The starting design is a helical minibinder of 92 residues, set against the strands and adjoining loops of Kin of IRRE-like protein 3.

Starting binder: NHHHHRRLHREIERVINQIRRLYQNSPEFDADRLARLMRQLMALVPEAGLLDDEIERLGRRIFYYIRQGDAQKFDAAFYQFIKQVYRQMRQQ

Target: GSSGSSGTLTVNGPPIISSTQTQHALHGEKGQIKCFIRSTPPPDRIAWSWKENVLESGTSGRYTVETISTEEGVISTLTISNIVRADFQTIYNCTAWNSFGSDTEIIRLKEQGSEMSGPSSG

The predicted pose of the binder on its target:
């Protein structure tokens, strides 16, 4: 056995992305899409992509990517400064890489309130 | 229920890791032990409120591949299964 290791070790493998595949935003306001990544070893790269765009970090146009490491994994947030209607027709991809492989999660934005106001109708 | 679900989430993650270690560390595909651990996992998932149609379908496929000794298909199905479990956890 390895010195310094416990008997219940985290297992190496490709990243596992487990984000909610439908996330919500309001037209005309700031929107955020979150990507939850469990990765052992930690990711070498994380990238957001949509249409022909790719953004790994920082700000480009309306879009900002921020990434936070936590004990339970990595959270990458794509912030869209002003949601336009086309954003609800756009497919956003979150991809993470480590030395064992990669994973991609496909996330769609839905306009909040488009699923009907439950209290008003009921 | 949040406290109950948080405890169950941790237990589910522990069993997931036991399955991954067994699969990656065994020189052979240990169908019997994988099946026992998968049964444990499938008992915990509904108790935690995480079961959906996709998890149920993937669970059935995983048991089928375990019975067939199909390591590659087991691995692919289990990967998708744990992704969906984590997605459901996030919604709680």
């Amino acid at each position: 056995g390895s010195s310094g290791s416990s008997g219940t070790l985290t297992v190496n493998g490709p990243p596992i992305i487990s984000s909610t595949q439908t996330q919500h935003a309001l037209h005309g306001e700031k929107g955020q899409i979150k990507c939850f990544i469990r990765s052992t070893p930690p990711p070498d790269r994380i990238a957001w992509s949509w249409k022909e765009n790719v953004l790994e970090s920082g700000t480009s146009g309306r879009y900002t990517v921020e990434t936070i490491s936590t004990e339970e994994g990595v959270i990458s947030t794509l912030t869209i400064s002003n949601i336009v209607r086309a954003d609800f027709q756009t497919i956003y991809n979150c991809t993470a890489w480590n030395s064992f492989g990669s994973d991609t999660e496909i996330i769609r934005l839905k306009e909040q309130g488009s699923e009907m106001s439950g209290p008003s109708s009921g | 229920n949040h406290h109950h679900h948080r405890r169950l989430h941790r237990e589910i993650e522990r069993v997931i890791n036991q399955i991954r270690r067994l699969y990656q560390n065994s020189p052979e595909f240990d169908a019997d032990r994988l099946a026992r651990l998968m049964r444990q996992l499938m008992a915990l998932v509904p108790e935690a409120g995480l079961l959906d149609d996709e998890i149920e379908r993937l669970g059935r496929r995983i048991f089928y591949y375990i019975r067939q000794g199909d390591a590659q298909k087991f691995d692919a199905a289990f990967y998708q299964f744990i992704k969906q479990v984590y997605r459901q956890m996030r919604q709680q």

All structures and binding effects described here are computed, not measured.

Helix 4 of the binder supplies most of the interface. Its Tyr79, Ile82, Lys83, Tyr86, Arg87 and Arg90 face the target's stretch from Pro15 to Gln21, along with the acidic Asp103 and Glu105 and a patch formed by Phe36 and Arg38. On binder helix 1, Arg20 and Arg21 lean against target Val11, and Glu13 forms a salt bridge with target Arg38. Each step makes one or more substitutions in the binder, starting from the best design so far.

## Step 1: Q24M and K83M

What happens when Q24M and K83M put methionine on both contacting helices? Gln24 only grazes target Val11 and Asn12, while Lys83 hydrogen-bonds to the backbone of target Ile17 and pairs with Asp103.

Predicted binding is far weaker, and the binder cannot be placed reliably. Losing the lysine's charged amino group is the likelier cause, though the two substitutions are not separated here.

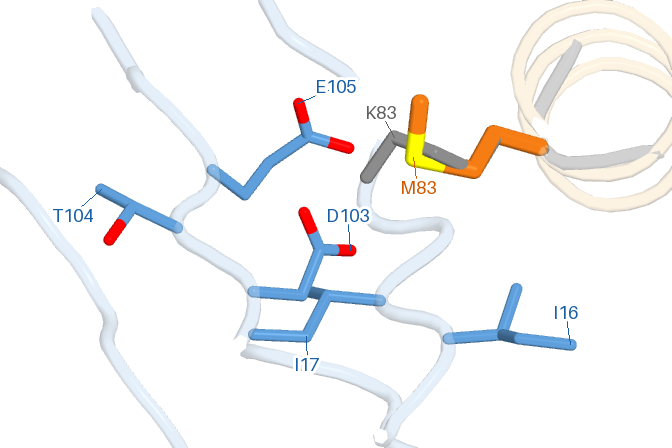
K83M laid onto the earlier pose, with the old side chain gray, the new one orange and target residues, including Ile17 and Asp103, blue. Dashes in these pictures mark polar contacts in a single prediction; the text follows the consensus of the predictions, so the two can differ.

## Step 2: Y79R

On helix 4, Tyr79 lies against target Ile16 and Asp103, hydrogen-bonding to Asp103 and the Pro15 backbone. How does Y79R compare?

It is predicted to boost binding and is carried forward. Arg79 keeps the bond to target Pro15 and forms a salt bridge with Asp103, a charge match that may explain the gain. Helix 1 also engages further: Asn17 bonds to the backbone of target Thr8 and Thr10, and Arg20 reaches target Leu9.

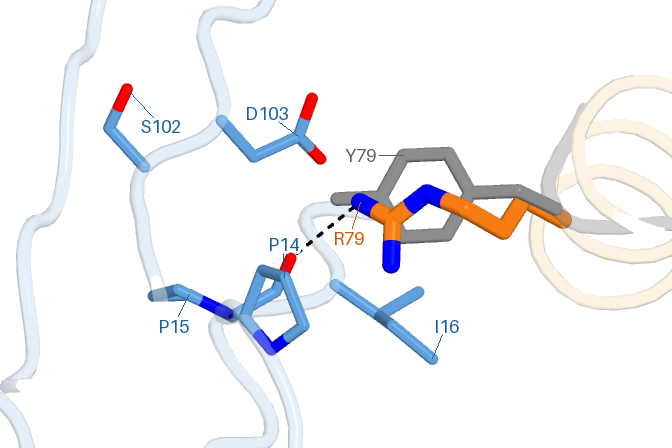
Y79R beside target Pro15, Ile16 and Asp103.

## Step 3: Y86H

What does Y86H do on helix 4, where the tyrosine rests against target Arg38?

It is predicted to diminish binding sharply, leaving no dependable model of the complex. A broad aromatic ring is a good partner for arginine, and the smaller, more polar histidine probably makes a poor stand-in.

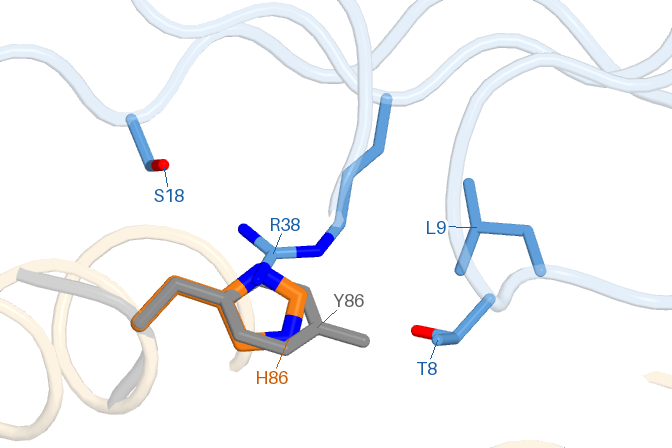
Y86H laid onto the earlier pose, near target Ser18 and Arg38.

## Step 4: R87T

Arg87 on helix 4 touches target Ser18 and Ser19, bonds to the Ser19 backbone and forms a salt bridge with Glu105. What follows from R87T?

Predicted binding is weaker. Thr87 contacts only target Gln21, and the helix 1 contacts gained in step 2 disappear, although binder Lys83 picks up a bond to the backbone of target Thr104. Threonine likely lacks the reach and charge that this site favors.

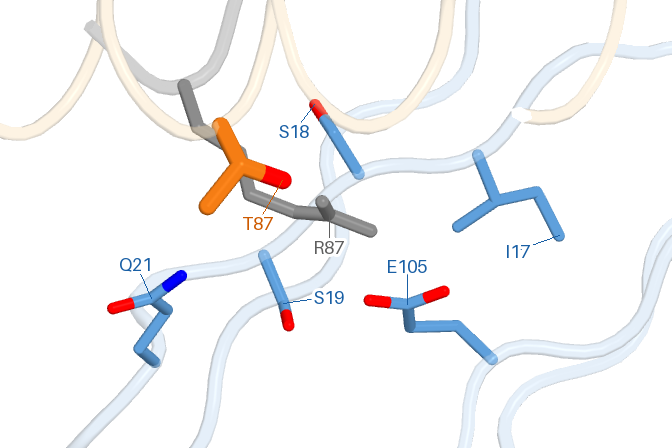
R87T among target Ser18, Ser19, Gln21 and Glu105.

## Step 5: N17D

How does N17D fare on helix 1, where the asparagine hydrogen-bonds to the backbone of target Thr8 and Thr10?

Predicted binding is about the same, so Asn17 stays. Asp17 bonds to both backbone and side chain of target Thr10 and touches Leu9 and Val11, apparently trading one set of loop contacts for a comparable one.

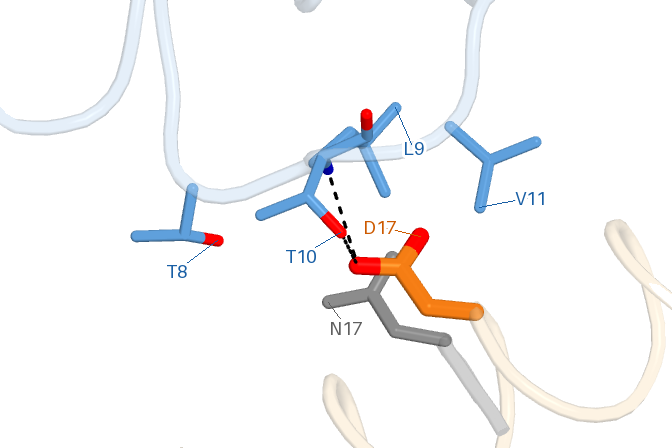
N17D alongside target Thr8, Leu9, Thr10 and Val11.

## Step 6: L51E and R90Q

Leu51 sits in a binder loop with no lasting target contact. Arg90, on helix 4, hydrogen-bonds to the backbone and side chain of target Ser18, touches Phe36 and lies near the like-charged Arg38. What do L51E and R90Q do together?

The pair is predicted to diminish binding. Gln90 removes the charge repulsion and still meets target Phe36 and the Ser18 side chain, but loses the backbone bond. That loss may matter, or Glu51 may carry a cost of its own.

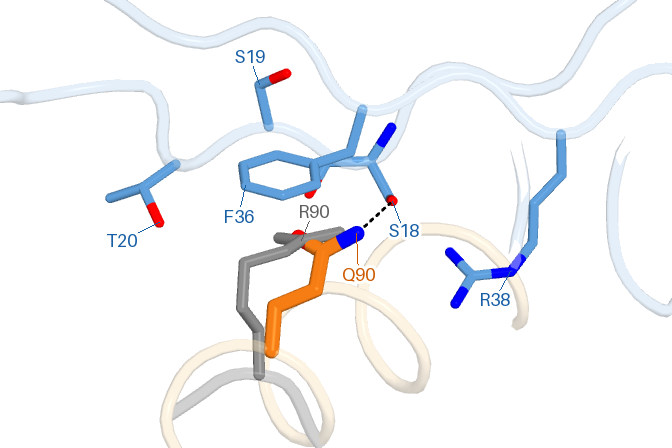
R90Q near target Ser18, Phe36 and Arg38.

## Step 7: R20W and R87Y

Arg20 on helix 1 touches target Leu9 and Val11 and bonds to the Val11 backbone, while Arg87 engages target Ser18, Ser19 and Glu105. What if R20W and R87Y make both aromatic?

Predicted binding comes out weaker. Trp20 keeps only its packing against target Val11, and Tyr87 merely brushes the target serines. The missing backbone bonds and salt bridge are plausible causes, but this step cannot divide the cost between the substitutions.

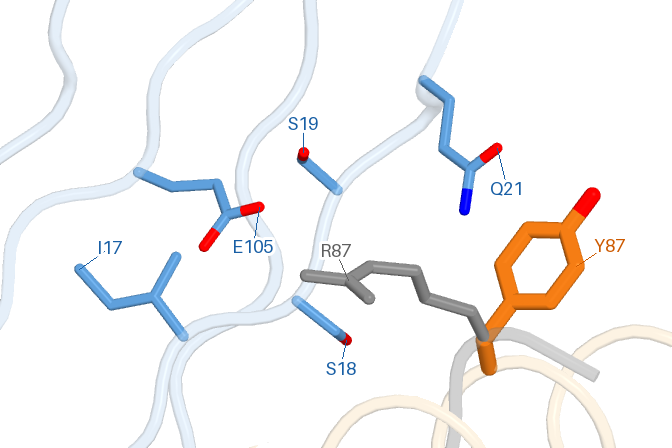
R87Y facing target Ser18, Ser19 and Glu105.

## Step 8: R79H and M89Q

Arg79 bonds to the backbone of target Pro15 and pairs with Asp103, whereas Met89, also on helix 4, has no regular partner on the target. What comes of R79H with M89Q?

Predicted binding is stronger, and both join the best design so far. His79 nestles against target Ile16 and Asp103 and hydrogen-bonds to the latter, while Gln89 just reaches target Arg38. Binder Tyr86 now meets target Ile16 too, though the helix 1 contacts from step 2 are lost. A compact ring that both packs and bonds may suit position 79, but Gln89 could share the credit.

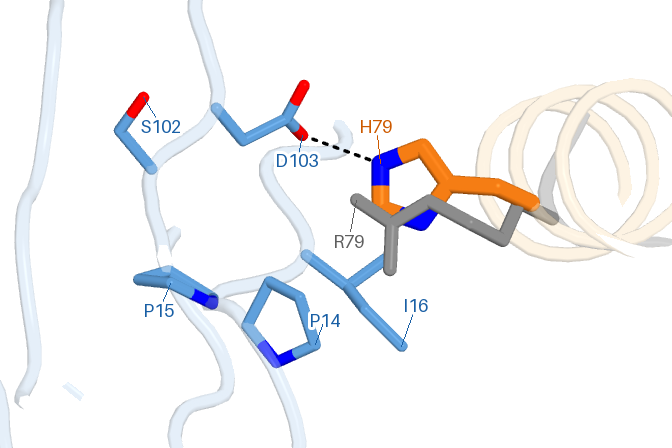
R79H beside target Pro15, Ile16 and Asp103.

## Step 9: I62A

What is the effect of I62A, which shortens a helix 3 side chain that has no sustained contact with the target?

Predicted binding is essentially unchanged, and Ile62 is retained. Ala62 also stays clear of the target, which probably explains the result. A new contact between binder Asn17 and target Leu9 brings no evident benefit.

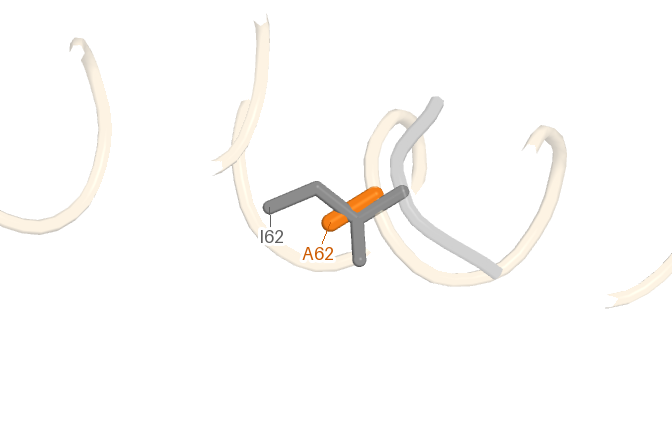
I62A, with no target residue close enough to draw.

## Step 10: K83R

Lys83 now lies against target Ile17 and Asp103, bonds to the Ile17 backbone and forms salt bridges with Asp103 and Glu105. How does K83R fare?

Predicted binding is much weaker. Yet Arg83 keeps the backbone bond and salt bridges, and adds a bond to the backbone of target Thr104. It does lose the lysine's packing, so its bulkier tip may fit poorly, but the contacts do not explain so large a drop.

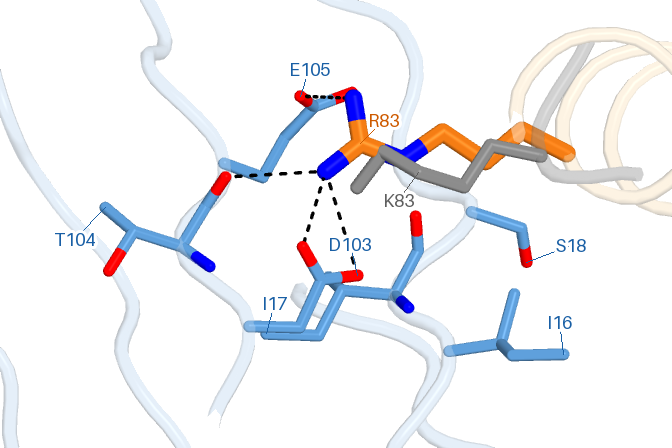
K83R among target Ile17, Asp103, Thr104 and Glu105.

## Step 11: R21Q

Binder Arg21, on helix 1, rests against target Val11. What does R21Q change?

There is little change in predicted binding, and the substitution is not kept. The glutamine only skims target Val11, suggesting that the arginine's contact contributes little.

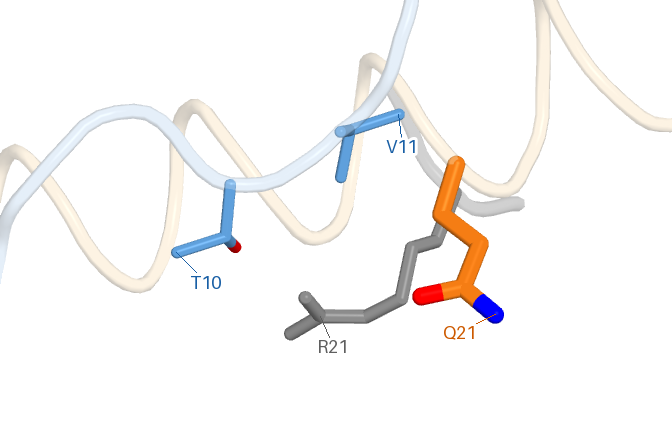
R21Q near target Thr10 and Val11.

## Step 12: R21T

What about R21T, which puts a short, branched side chain where the same arginine meets target Val11?

Again predicted binding holds about level, and Arg21 stays. Threonine hardly reaches the valine, so neither length nor positive charge seems important here.

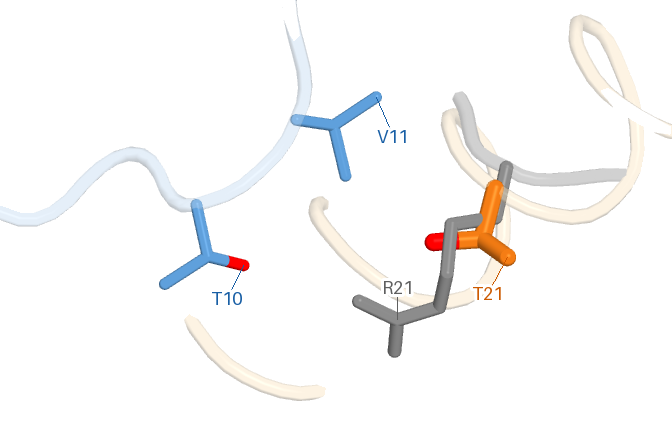
R21T near target Thr10 and Val11.

## Step 13: R21E and H79Q

With Arg21 against target Val11, and His79 touching target Ile16 and bonding to Asp103, what do R21E and H79Q bring?

Together they are predicted to diminish binding greatly. Glu21 and Gln79 make only glancing contact with target Val11 and Ile16, respectively, and binder Lys83 loses its bond to the target Ile17 backbone. The tolerance of position 21 points toward the lost histidine, although a negative charge at 21 is not tested alone.

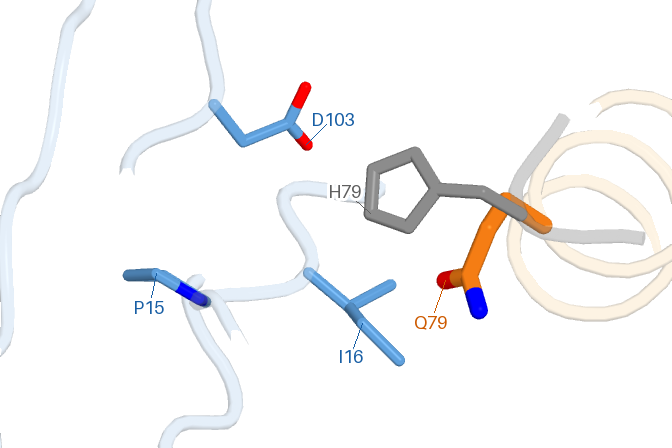
H79Q beside target Pro15, Ile16 and Asp103.

## Step 14: K83V and R90L

Lys83 engages target Ile17, Asp103 and Glu105, while Arg90 bonds to target Ser18 and touches Phe36. What happens when K83V and R90L make both positions hydrophobic?

Predicted binding is far weaker, and no trustworthy bound arrangement emerges. Valine cannot supply the lysine's hydrogen bond or salt bridges, a likely explanation, though this step alone cannot rule out a cost from the leucine.

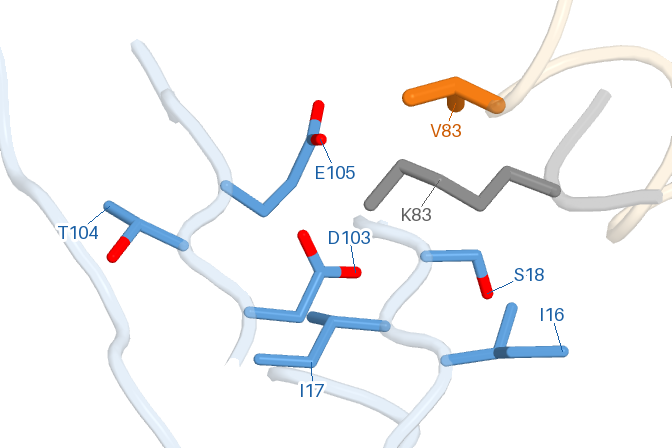
K83V with target Ile17, Asp103 and Glu105.

## Step 15: R87M

Arg87 currently touches target Ser18, Ser19 and Gln21, bonds to the Ser19 backbone and pairs with Glu105. How does the long but uncharged side chain of R87M do?

It is predicted to diminish binding. Met87 lies against target Ser19 and Thr20 without the backbone bond or salt bridge, so length alone appears insufficient.

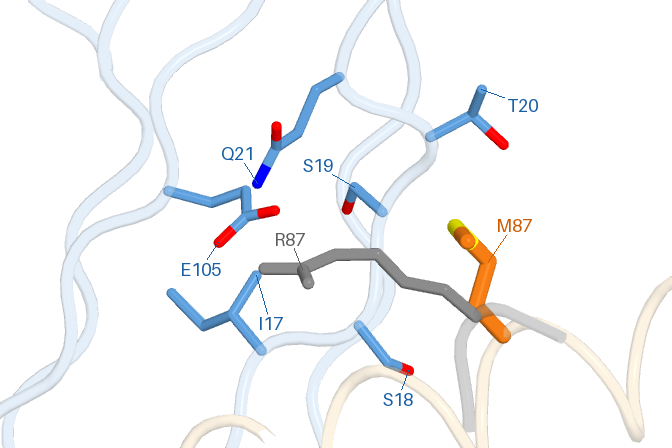
R87M near target Ser19, Thr20 and Glu105.

## Step 16: R87Y

What does R87Y do by itself, replacing the arginine that links target Ser19 and Glu105?

Predicted binding is weaker here too. Tyr87 contacts only target Thr20, and a new hydrogen bond from binder Gln89 to target Arg38 does not compensate. Threonine, methionine and tyrosine all forfeit the salt bridge to target Glu105, which suggests that the charge matters.

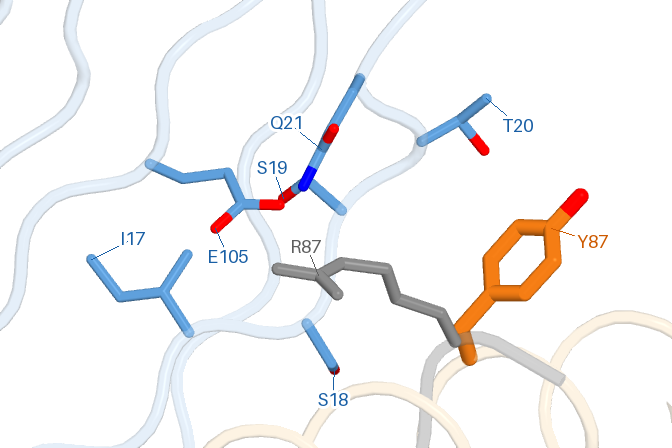
R87Y near target Ser19, Thr20 and Glu105.

## Step 17: R90L

Arg90 hydrogen-bonds to the backbone and side chain of target Ser18 and leans on Phe36. What does R90L do alone?

This substitution is predicted to boost binding and enters the best design so far. Leu90 gives up the hydrogen bonds and fits against target Ser18, Ser19 and Phe36. A hydrophobic side chain probably suits the phenyl ring better than arginine or glutamine does. The result also points to K83V as the main problem in step 14.

Other shifts may contribute. Binder Glu13 leaves target Arg38 for Gly7 and the Leu9 backbone, binder Asn17 regains its bond to target Thr10, and binder Arg87 lets go of target Ser19.

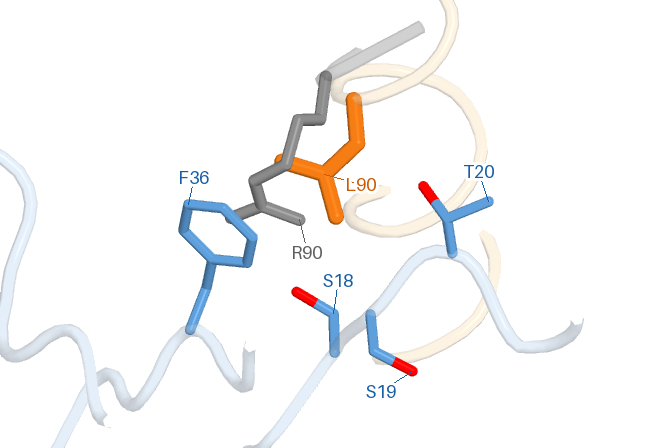
R90L beside target Ser18, Ser19 and Phe36.

## Step 18: F63R

Phe63 on helix 3 makes no consistent contact with the target. What results from F63R?

Predicted binding stays much the same, and Phe63 is kept. Arg63 finds no target partner either. Binder Glu13 loses its contacts with target Gly7 and Leu9, hinting that these add little.

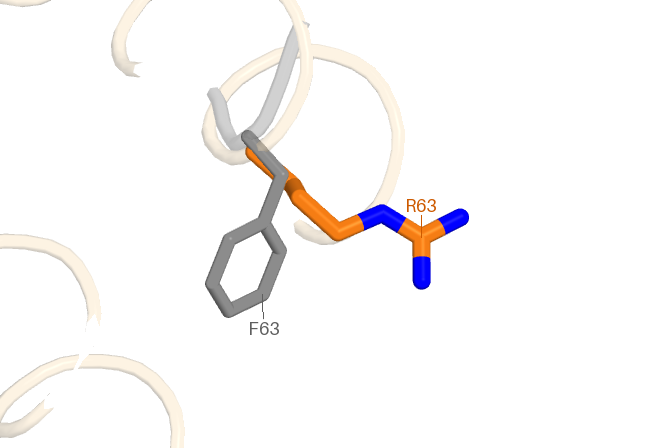
F63R, with no target residue near enough to show.

## What this target wants

The best design overall comes from step 17. It carries Y79H, M89Q and R90L, and its predicted binding is far stronger than that of the starting design, with a confidently modelled interface.

Final binder: NHHHHRRLHREIERVINQIRRLYQNSPEFDADRLARLMRQLMALVPEAGLLDDEIERLGRRIFYYIRQGDAQKFDAAFHQFIKQVYRQQLQQ

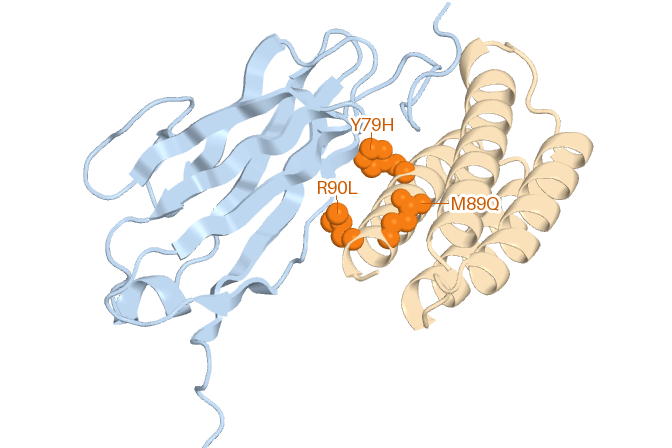
The whole final complex, with the target pale blue, the binder pale orange and side chains that differ from the start as orange spheres.

The predictions favor an interface carried by binder helix 4, with positive charges facing the target's acidic residues. Position 83 favors lysine, which reaches target Asp103, Glu105 and the Ile17 backbone. Position 87 favors arginine, paired with target Glu105.

Around those charges, the predictions favor close packing. Histidine at 79, introduced together with Gln89, covers target Ile16 while bonding to Asp103. Binder Ile82, which is never varied, also meets target Ile16, and binder Tyr86 spans target Ile16 and Arg38. At position 90, leucine suits the surface around target Phe36. Helix 1 makes more changeable contacts with the target loop around Val11, and the single substitutions at binder positions 17 and 21 make little difference, as do those at 62 and 63 on helix 3.

The predictions argue against replacing Lys83, even with arginine, against uncharged side chains at 87, and against shrinking Tyr86 to histidine. Glutamine at 79 or 90 also looks unfavorable, though each is seen only alongside another substitution.